A protein surface crowded with positive charge sets a binder a mixed task. Arginine and lysine side chains call for acidic partners, yet between them lie greasy patches that gain little from charge, along with stretches of backbone that can take hydrogen bonds. A good binder has to serve all three.

The target is the YbaK/aminoacyl-tRNA synthetase-associated domain-containing protein, from bacteria.

Target sequence: MNILQTKITQLFDENGVSYRLLPHTEPVFTVETAAAQRGVVKEEMVKSILMREKGGQKRYVMACVLGHTRLDHRAVRASLPENWKRLTFSRGEEITNITGYVQGAVAPLCLPDNVPVIFDEAIATCTNVNISSGDPMAGIELKPADLIRLANATLAPIVET

The binder is a helical minibinder of 80 residues.

Starting binder sequence: SNFKFTEEDRKEIIKTIQELAEKDEIELNPENEENLKALEEIVEEIFESVEKEEDDDEEYTLEDIVEMVLDRLIDDLVLQ

Folding the sequences together gives this model.
């Protein structure tokens, strides 16, 4: 039985998902410090970026890319229905208001039904990936196939170059 | 793109980002020479991207460019 319990670990336990907690000695807020604290390389880390529509219906999308790559805003937009407007990153309290996660602990799971999730295609080719546990004091390592399935993610080429 | 960037535009965008950093509205130390150089490189990358865009229906204000620069900084550094 894992000591840390979050809505993510509960989801994994309920669905029989194999995972490994990656404890931190302090909260992490950057890609570099998270990789160091978790004992992983950036190429295995999944950055979860809540984006918002500028104008229109002002909708949100969760875009996920590997830690060593740059997200391509236009590519994310292109993976969505044609009526979506230009996207920008969500900032401040709206991230917590939409996702329910605290800053530094955002993950692409347990999101509202009206927030589509787009994963960069490269995520599917990793052996293992890691995300936030939903608690700033730990990450979680799991198989990309399990993460993609539980996130109900759409795969698309959403990184630059 | 119907948007052409001048030297004054570049200076205004950089100044705006530095002012936000001075007010602690973004995580950037404006006194750090490496951070300033990185900021200048990001601004040039964004200018080139916008100028190359073939879709003339996309109109960009300087405020839009500042947001794009901030998104790039966040993407490079920050874990949400």
């Amino acid at each position: 039985m894992n000591i840390l319990q979050t809505k993510i670990t509960q989801l994994f336990d309920e669905n029989g998902v194999s995972y490994r907690l990656l404890p931190h000695t302090e909260p992490v807020f950057t890609v570099e410090t998270a990789a160091a604290q978790r004992g992983v390389v950036k190429e295995e880390m999944v950055k979860s970026i809540l984006m918002r529509e500028k104008g229109g219906q002002k909708r949100y999308v969760m875009a996920c890319v590997l830690g060593h790559t740059r997200l391509d805003h236009r590519a994310v937009r292109a993976s969505l229905p044609e009526n979506w407007k230009r996207l920008t990153f969500s900032r401040g309290e709206e991230i917590t208001n939409i996702t329910g996660y605290v800053q530094g602990a955002v993950a692409p799971l347990c999101l509202p039904d009206n927030v589509p999730v787009i994963f960069d295609e490269a995520i599917a080719t990793c052996t293992n990936v890691n995300i936030s546990s939903g608690d700033p004091m730990a990450g979680i390592e799991l198989k990309p196939a399990d993460l993609i399935r539980l996130a109900n993610a759409t795969l698309a080429p959403i990184v630059e170059t | 793109s119907n948007f052409k960037f001048t030297e004054e535009d570049r200076k205004e965008i950089i100044k705006t980002i530095q002012e936000l950093a001075e007010k602690d509205e973004i995580e950037l130390n404006p006194e750090n020479e490496e951070n300033l150089k990185a900021l200048e490189e990001i601004v040039e990358e964004i200018f080139e991207s916008v100028e190359k865009e073939e879709d003339d229906d996309e109109e960009y204000t300087l405020e839009d460019i500042v947001e794009m620069v901030l998104d790039r900084l966040i993407d490079d550094l920050v874990l949400q």

On the target, much of the positive charge comes from Lys47, Lys54, Arg70, Arg74, Arg86 and Arg91, and the greasy ground includes Phe29, Ile49, Phe89 and Val106. The starting binder meets them mainly with its third helix and the tail that follows. Structures and binding verdicts alike are computed, the verdicts being drawn from how each predicted interface looks; nothing is measured, and whether any design really binds is unknown. Each design adds substitutions to the best design so far, which at first is the starting binder.

### Design 1: E58A + D71N

Glu58, in a binder loop, forms a salt bridge with the target's Arg86. Asp71, on helix 3, salt-bridges Arg91, hydrogen-bonds to His73, Thr88 and the backbone of Phe89, and packs against His73 and Phe89. Both substitutions remove a negative charge.

Together they are predicted to be damaging, so the starting binder remains the best design so far. Ala58 has no steady contact with the target. Asn71 keeps its packing and the bond to Thr88 but loses the salt bridge. Lost charge opposite two arginines is the likely reason, though the pair cannot be separated.

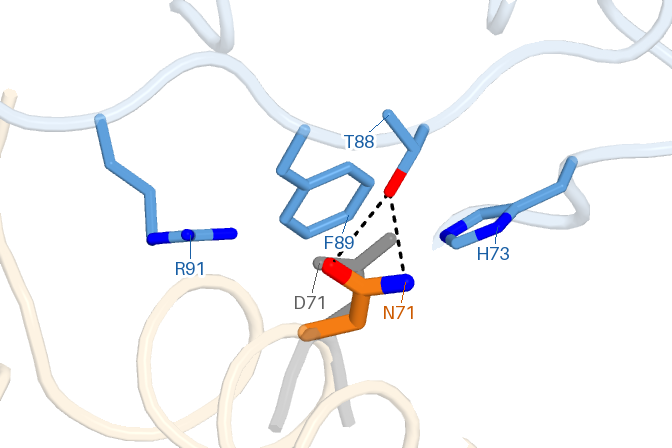
Close-up of D71N, with the old side chain in gray, the new one in orange and the target's His73, Thr88, Phe89 and Arg91 in blue. Dashes in these pictures mark polar contacts in a single prediction; the description keeps to bonds found in a majority of the models.

### Design 2: L70Q + D71M + L77Y

All three sit on helix 3. Leu70 only grazes the target's Arg91, Asp71 makes the polar contacts described above, and Leu77 pairs backbone to backbone with Val31.

The combination is predicted to be damaging and is not kept. Gln70 still only grazes the target, and Tyr77 keeps the backbone pairing. Met71 packs on Thr88 and Phe89 but has no polar contact left, probably a poor trade beside Arg91.

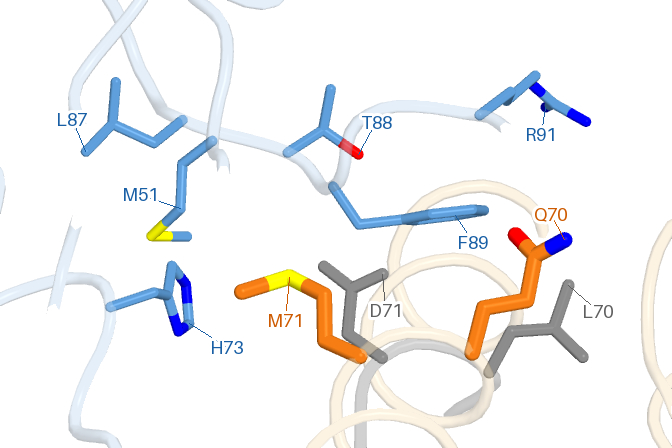
Close-up of D71M and L70Q, with the target's Met51, His73, Leu87, Thr88, Phe89 and Arg91.

### Design 3: E58M + D76K + Q80A

Glu58 salt-bridges the target's Arg86, and Asp76, on helix 3, salt-bridges Arg70. Gln80, the binder's last residue, packs on Ile49, Ile95 and Val106; its side chain hydrogen-bonds to the backbone of Leu50, and its own backbone pairs with Gly104, Ala105 and Val106.

This design is predicted to be strongly damaging, and the starting binder stays in place. The model finds no reliable placement for the binder, so no new contacts can be read. D76K does put a positive charge where an acid faced Arg70, and repulsion may contribute.

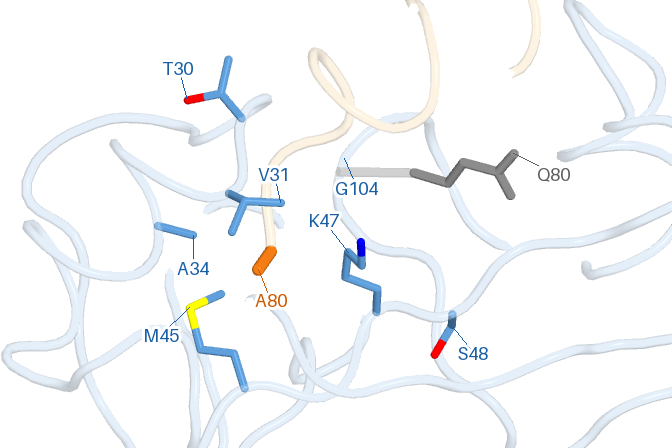
Close-up of Q80A, the variant laid onto the earlier design's pose, with the target's Thr30, Val31, Ala34, Met45, Lys47, Ser48 and Gly104.

### Design 4: D64T + I74E + Q80L

Asp64, on helix 3, bridges the target's Lys54 and Arg86. Ile74, further along the helix, packs on Phe89 and Arg91. Gln80 holds the strand and loop contacts already described.

The prediction is again damaging, and nothing is carried forward. Thr64 merely packs on Arg86. Glu74 gains a salt bridge with Arg91 while still packing on Phe89. Leu80 keeps only its packing on Ile49, losing every hydrogen bond. That loss of polar contact is a plausible cause, but the three changes came together.

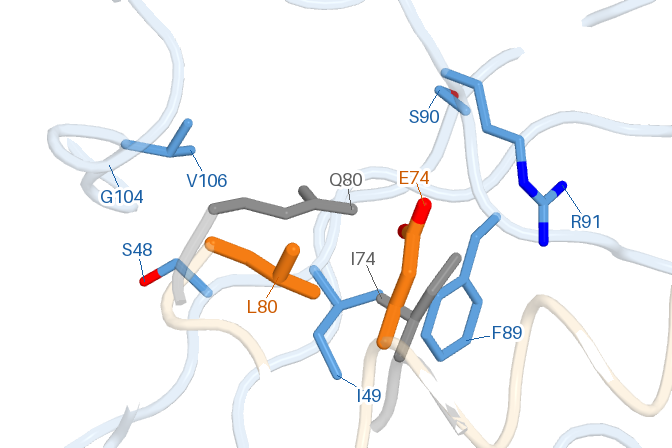
Close-up of Q80L and I74E, with the target's Ser48, Ile49, Phe89, Ser90, Arg91, Gly104 and Val106.

### Design 5: E53Q + Y60F + D71E

Glu53, on helix 2, packs on the target's Arg74 and salt-bridges it. Tyr60, in a loop, hydrogen-bonds to Arg74 and packs on Arg86. Asp71 keeps its place among His73, Thr88, Phe89 and Arg91. The substitutions remove a charge, remove a hydroxyl and lengthen an acid, respectively.

Small as they look, these changes are predicted to be strongly damaging as a set; the best design so far is unchanged. With no dependable pose, the contacts cannot show which one matters most. Weaker polar pairing with Arg74 is one possibility.

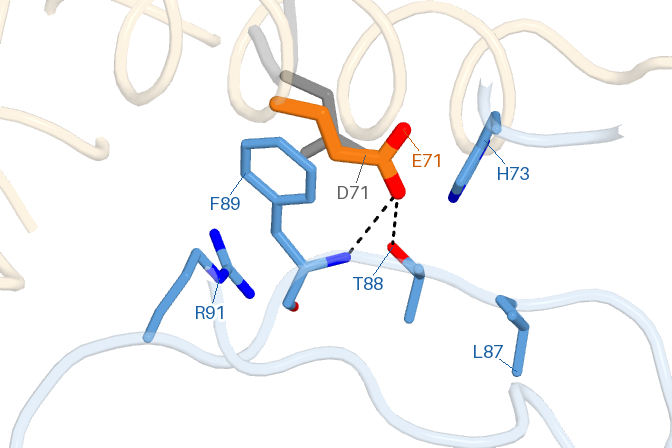
Close-up of D71E, with the target's His73, Leu87, Thr88, Phe89 and Arg91.

### Design 6: S49E + D71W + L77W

Ser49, on helix 2, hydrogen-bonds to the target's Arg74. Asp71 is the acid beside Arg91, and Leu77 contacts Val31 through backbone alone. Two of the three replacements are tryptophan.

Expected binding suffers badly: the set is predicted to be strongly damaging and is dropped. The binder's position is again unresolved. A bulky, uncharged ring at position 71 cannot replace the aspartate's salt bridge, which may be part of the reason.

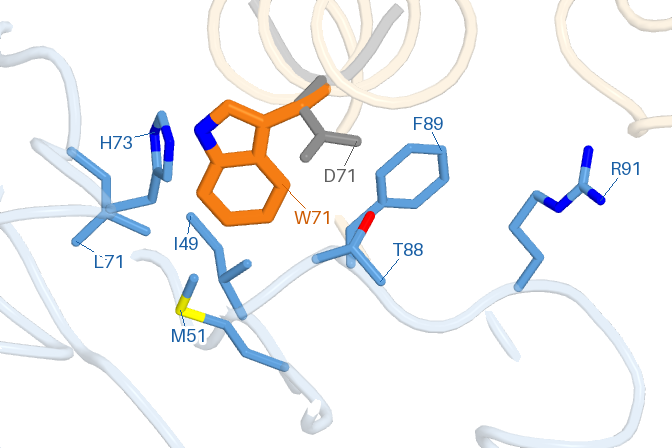
Close-up of D71W, with the target's Ile49, Met51, Leu71, His73, Thr88, Phe89 and Arg91.

### Design 7: D64N + I74T + L79D

Asp64 bridges the target's Lys54 and Arg86, and Ile74 packs on Phe89 and Arg91. Leu79, in the tail, pairs backbone to backbone with Phe29 and packs on Thr30.

This set is predicted to be tolerated, with no real change either way, and the starting binder is retained. Asn64 and Thr74 now make only glancing contact. Asp79, however, salt-bridges Arg38, hydrogen-bonds to Ser132 and the backbone of Ser48, and gains backbone pairing with Gly104 and Val106. These new contacts may offset the losses.

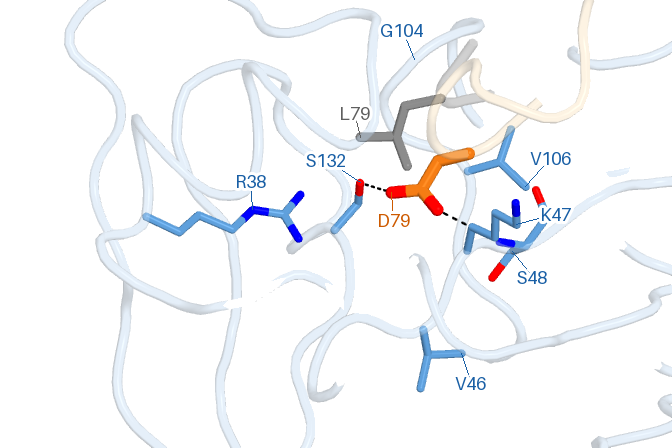
Close-up of L79D, with the target's Arg38, Val46, Lys47, Ser48, Gly104, Val106 and Ser132.

### Design 8: Y60N + D75I + L77F

Tyr60 touches the target's Arg74 and Arg86. Asp75, on helix 3, salt-bridges Lys47, which its backbone also hydrogen-bonds; its side chain reaches the backbone of Leu71 and packs on Phe89. Leu77 has its backbone link to Val31.

Predicted to be strongly damaging, the combination is not adopted. No trustworthy contacts emerge from the model. Isoleucine cannot form the salt bridge to Lys47, a likely cost, but the other two changes may share the blame.

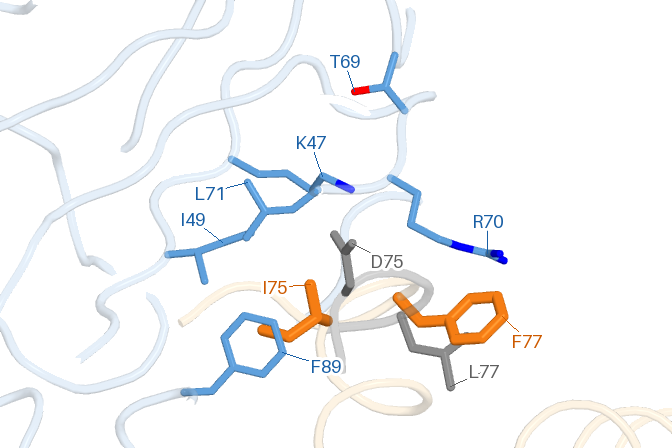
Close-up of D75I and L77F, with the target's Lys47, Ile49, Thr69, Arg70, Leu71 and Phe89.

### Design 9: L70F + D71E + D75M

Leu70 grazes the target's Arg91, while Asp71 and Asp75 are the helix 3 acids that salt-bridge Arg91 and Lys47.

The outcome is predicted to be damaging, and the starting binder still leads. Phe70 now packs on Arg91. Glu71 keeps its hydrogen bonds and packing but not its salt bridge. Met75 packs on Ile49, Arg70, Leu71 and Phe89, yet retains only the backbone bond to Lys47. More greasy contact apparently does not repay two lost salt bridges.

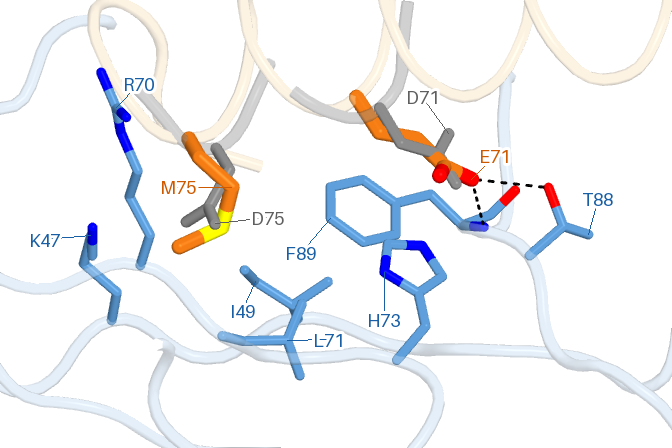
Close-up of D75M and D71E, with the target's Lys47, Ile49, Arg70, Leu71, His73, Thr88 and Phe89.

### Design 10: D55E + L77E

Asp55, in a loop, has no steady contact with the target. Leu77 touches Val31 through its backbone only.

Here the prediction is tolerated, essentially level with the starting binder, which stays the best design so far. Glu55 still touches nothing, and Glu77 keeps the backbone pairing. Since that bond does not depend on the side chain, a charged residue can plausibly stand in for leucine.

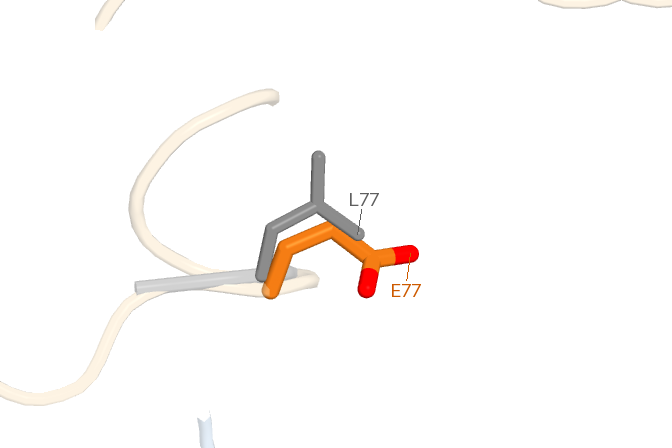
Close-up of L77E, where no target residue is close enough to be drawn.

### Design 11: E67I + L77M

Glu67, on helix 3, salt-bridges the target's Lys54, and its backbone hydrogen-bonds to Arg91. Leu77 holds Val31 by backbone.

The pair is predicted to be damaging and goes no further. Met77 preserves the backbone pairing, whereas Ile67 loses both earlier contacts and packs on Thr88 instead. Losing an acid beside Lys54 is the likelier problem.

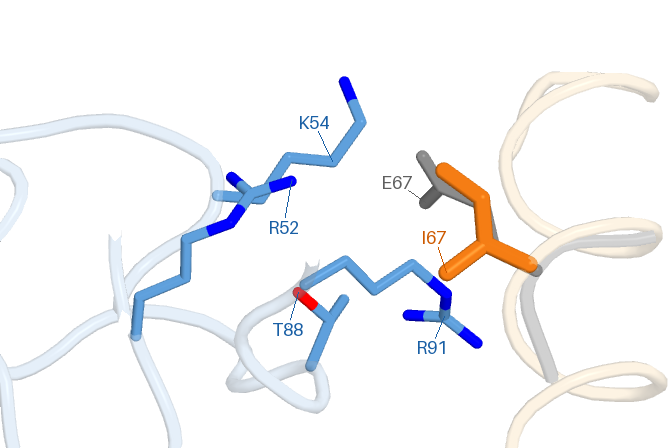
Close-up of E67I, with the target's Arg52, Lys54, Thr88 and Arg91.

### Design 12: E45N + I74Y + Q80V

Glu45, on helix 2, salt-bridges the target's Arg70. Ile74 packs on Phe89 and Arg91, and Gln80 anchors the tail.

Again a damaging result is predicted, and the starting binder is kept. Asn45 and Val80 have no steady contact, while Tyr74 packs much as isoleucine did. The neighboring tail residue Leu79 also loses its contacts with Phe29 and Thr30. Valine cannot replace glutamine's side-chain hydrogen bond, which may help loosen the tail.

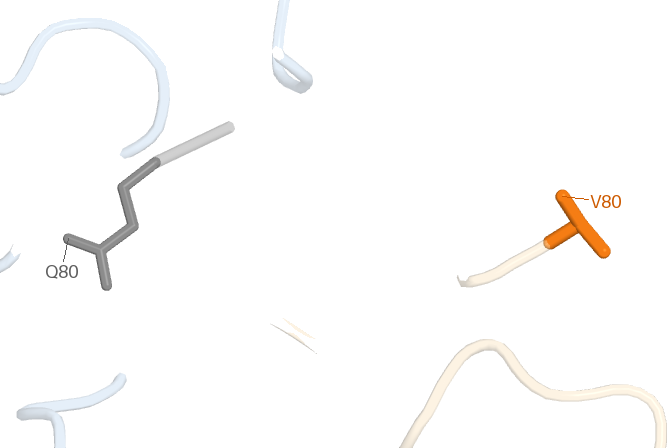
Close-up of Q80V, the old binder laid onto the new pose, where no target residue is close enough to be drawn.

### Design 13: Y60W + I74H + L79N

Tyr60 hydrogen-bonds to the target's Arg74 and packs on Arg86, Ile74 packs on Phe89 and Arg91, and Leu79 holds Phe29 and Thr30.

These substitutions are jointly predicted to be damaging, leaving the best design so far as it was. Trp60 still packs on Arg86 but loses the bond to Arg74. His74 only skims Arg91, and Asn79 shifts to Gly104 and Val106. The polar histidine is probably a weaker partner for Phe89 than isoleucine.

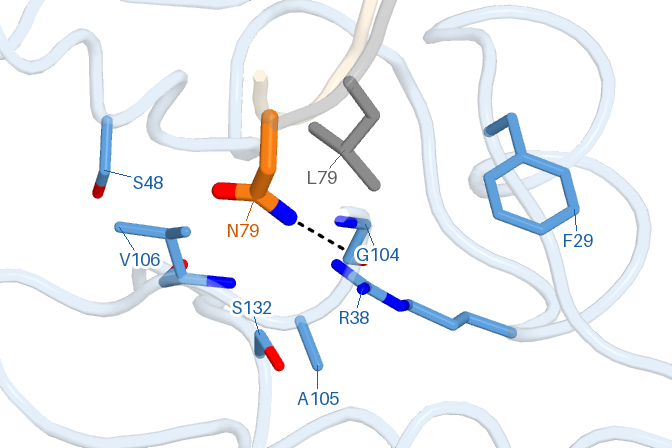
Close-up of L79N, with the target's Phe29, Arg38, Ser48, Gly104, Ala105, Val106 and Ser132.

### Design 14: D24E + E67D + L77E

Asp24, in a loop, has no steady target contact. Glu67 bridges the target's Lys54 and bonds to Arg91 by backbone, and Leu77 pairs with Val31 by backbone.

The trio is predicted to be advantageous. It becomes the best design so far, and all three substitutions are carried forward. Asp67 and Glu77 reproduce the earlier contacts, Glu24 still has none, and the unchanged Leu70 now packs on Arg91. Keeping an acid at 67 fits the basic surroundings, but the contacts do not really explain the gain.

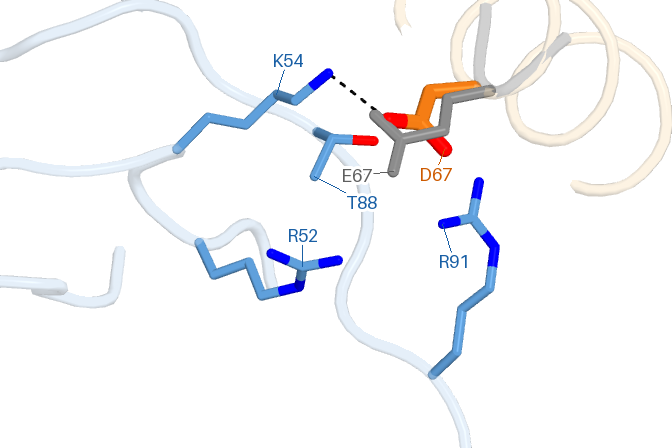
Close-up of E67D, with the target's Arg52, Lys54, Thr88 and Arg91.

### Design 15: R72S + E77D

Arg72, on helix 3, salt-bridges the target's Glu160 and packs on Arg70, despite the like charge there. Glu77, newly acquired, pairs with Val31 by backbone.

Both changes together are predicted to be damaging, so Design 14 remains the one to beat. Ser72 hydrogen-bonds to Arg70 but gives up Glu160. Asp77 keeps its backbone bond and packs on Thr30, though it lies near the target's Glu32, a like charge. The lost salt bridge is a reasonable suspect.

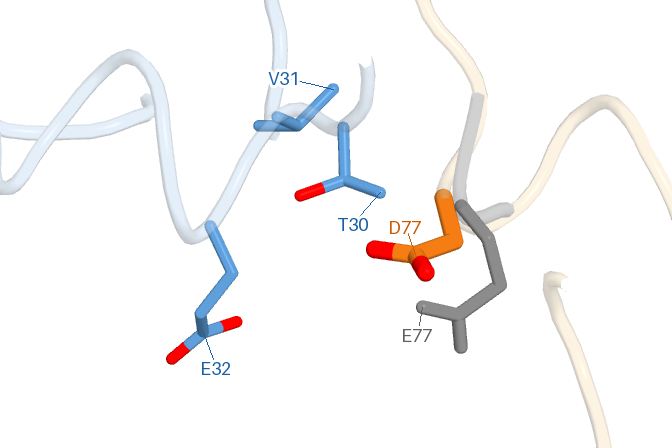
Close-up of E77D, with the target's Thr30, Val31 and Glu32.

### Design 16: E25P + I42L

Glu25, in a loop, and Ile42, on helix 2, both lack steady contact with the target.

This pair is predicted to be advantageous, and both substitutions join the best design so far. Pro25 now packs on Phe29 and Thr30, while Leu42 still touches nothing. A nonpolar residue suits the greasy Phe29 better than an acid does, which probably helps, although I42L is not tested separately.

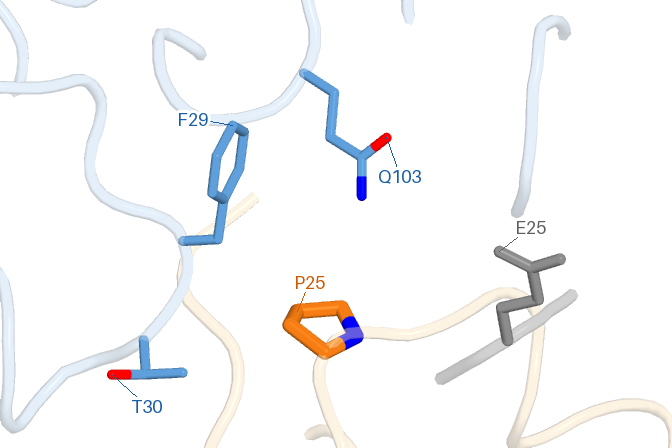
Close-up of E25P, the old binder laid onto the new pose, with the target's Phe29, Thr30 and Gln103.

### Design 17: P25K + D71E + D76L

Pro25 packs on the target's Phe29 and Thr30, Asp71 bonds around His73, Thr88, Phe89 and Arg91, and Asp76 salt-bridges Arg70.

The set is predicted to be strongly damaging, and Design 16 stands. Lys25 has no steady contact. Glu71 again keeps its hydrogen bonds but not the salt bridge to Arg91, and Leu76 packs on Thr69 and Arg70 without a charge to offer. Two salt bridges to arginine are gone, a likely reason for much of the loss.

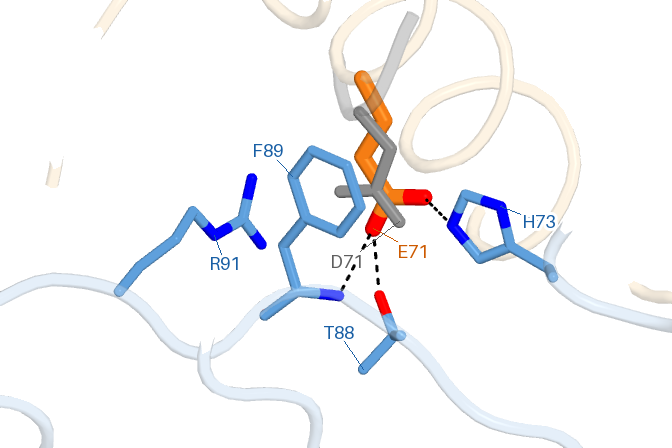
Close-up of D71E, with the target's His73, Thr88, Phe89 and Arg91.

### Design 18: S49K + D56E + E59P

In the current best, Ser49 on helix 2 has no steady contact. Asp56, in a loop, salt-bridges the target's Arg86, which nearby Glu59 merely grazes.

Predicted to be advantageous, the three substitutions are all carried forward. Lys49 forms a salt bridge with Glu160, Glu56 loses its hold on Arg86, and Pro59 still only grazes it. The new pairing of opposite charges is the clearest candidate for the gain, but no variant isolates it.

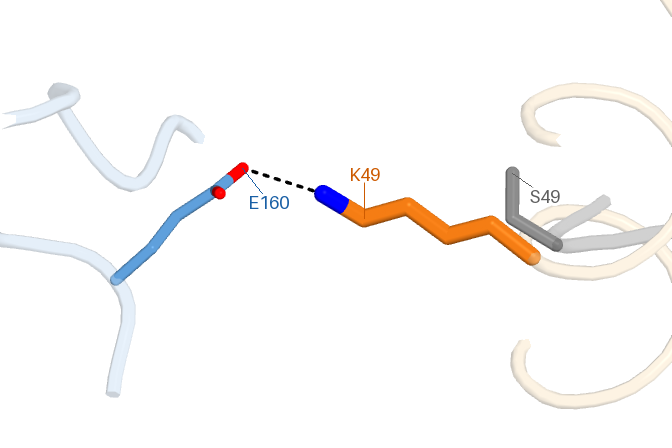
Close-up of S49K, with the target's Glu160.

### The overall best

Design 18 is the overall best, with a predicted advantage over the starting binder that is large. It combines D24E, E25P, I42L, S49K, D56E, E59P, E67D and L77E.

Final binder sequence: SNFKFTEEDRKEIIKTIQELAEKEPIELNPENEENLKALEELVEEIFEKVEKEEDEDEPYTLEDIVDMVLDRLIDDEVLQ

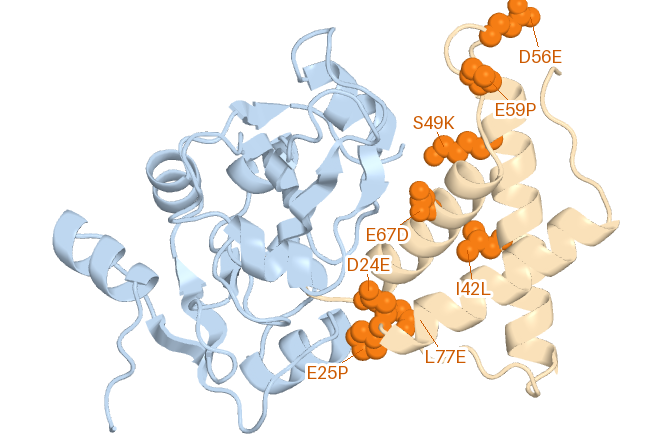
The whole final complex, with the target in pale blue, the binder in pale orange and the side chains that differ from the start as orange spheres.

### What this target wants from a binder

The predictions favor a third helix lined with acids. Asp71 has the strongest case: asparagine, methionine, tryptophan and glutamate all appear there only in damaging designs, always in company. Even glutamate, where its contacts can be read, misses the salt bridge to the target's Arg91. Asp75 opposite Lys47 and Asp76 opposite Arg70 also look worth keeping. At 67 an acid is favored over isoleucine. Position 64 is less certain, since asparagine is tolerated there in one combination.

The tail needs Gln80, whose side chain and backbone both bond to the target; alanine, leucine and valine all occur in damaging designs. Position 77 works through its backbone and accepts glutamate, while the larger aromatics appear only in damaging sets. Position 74 seems to suit a nonpolar side chain against Phe89, though threonine is tolerated in one mixture.

At the edges, the predictions favor proline at 25 near Phe29, and a positive charge at 49, and probably at 72, to meet Glu160, an acid in a mostly basic site. Tyr60, Glu58 and Glu53 are best left alone near Arg74 and Arg86, although their substitutions were never tested singly.

What to avoid is trading acids that face arginine or lysine for neutral, greasy or positive side chains, even when the replacement packs well. Most substitutions came in groups, so these are leanings to test one at a time, not settled rules.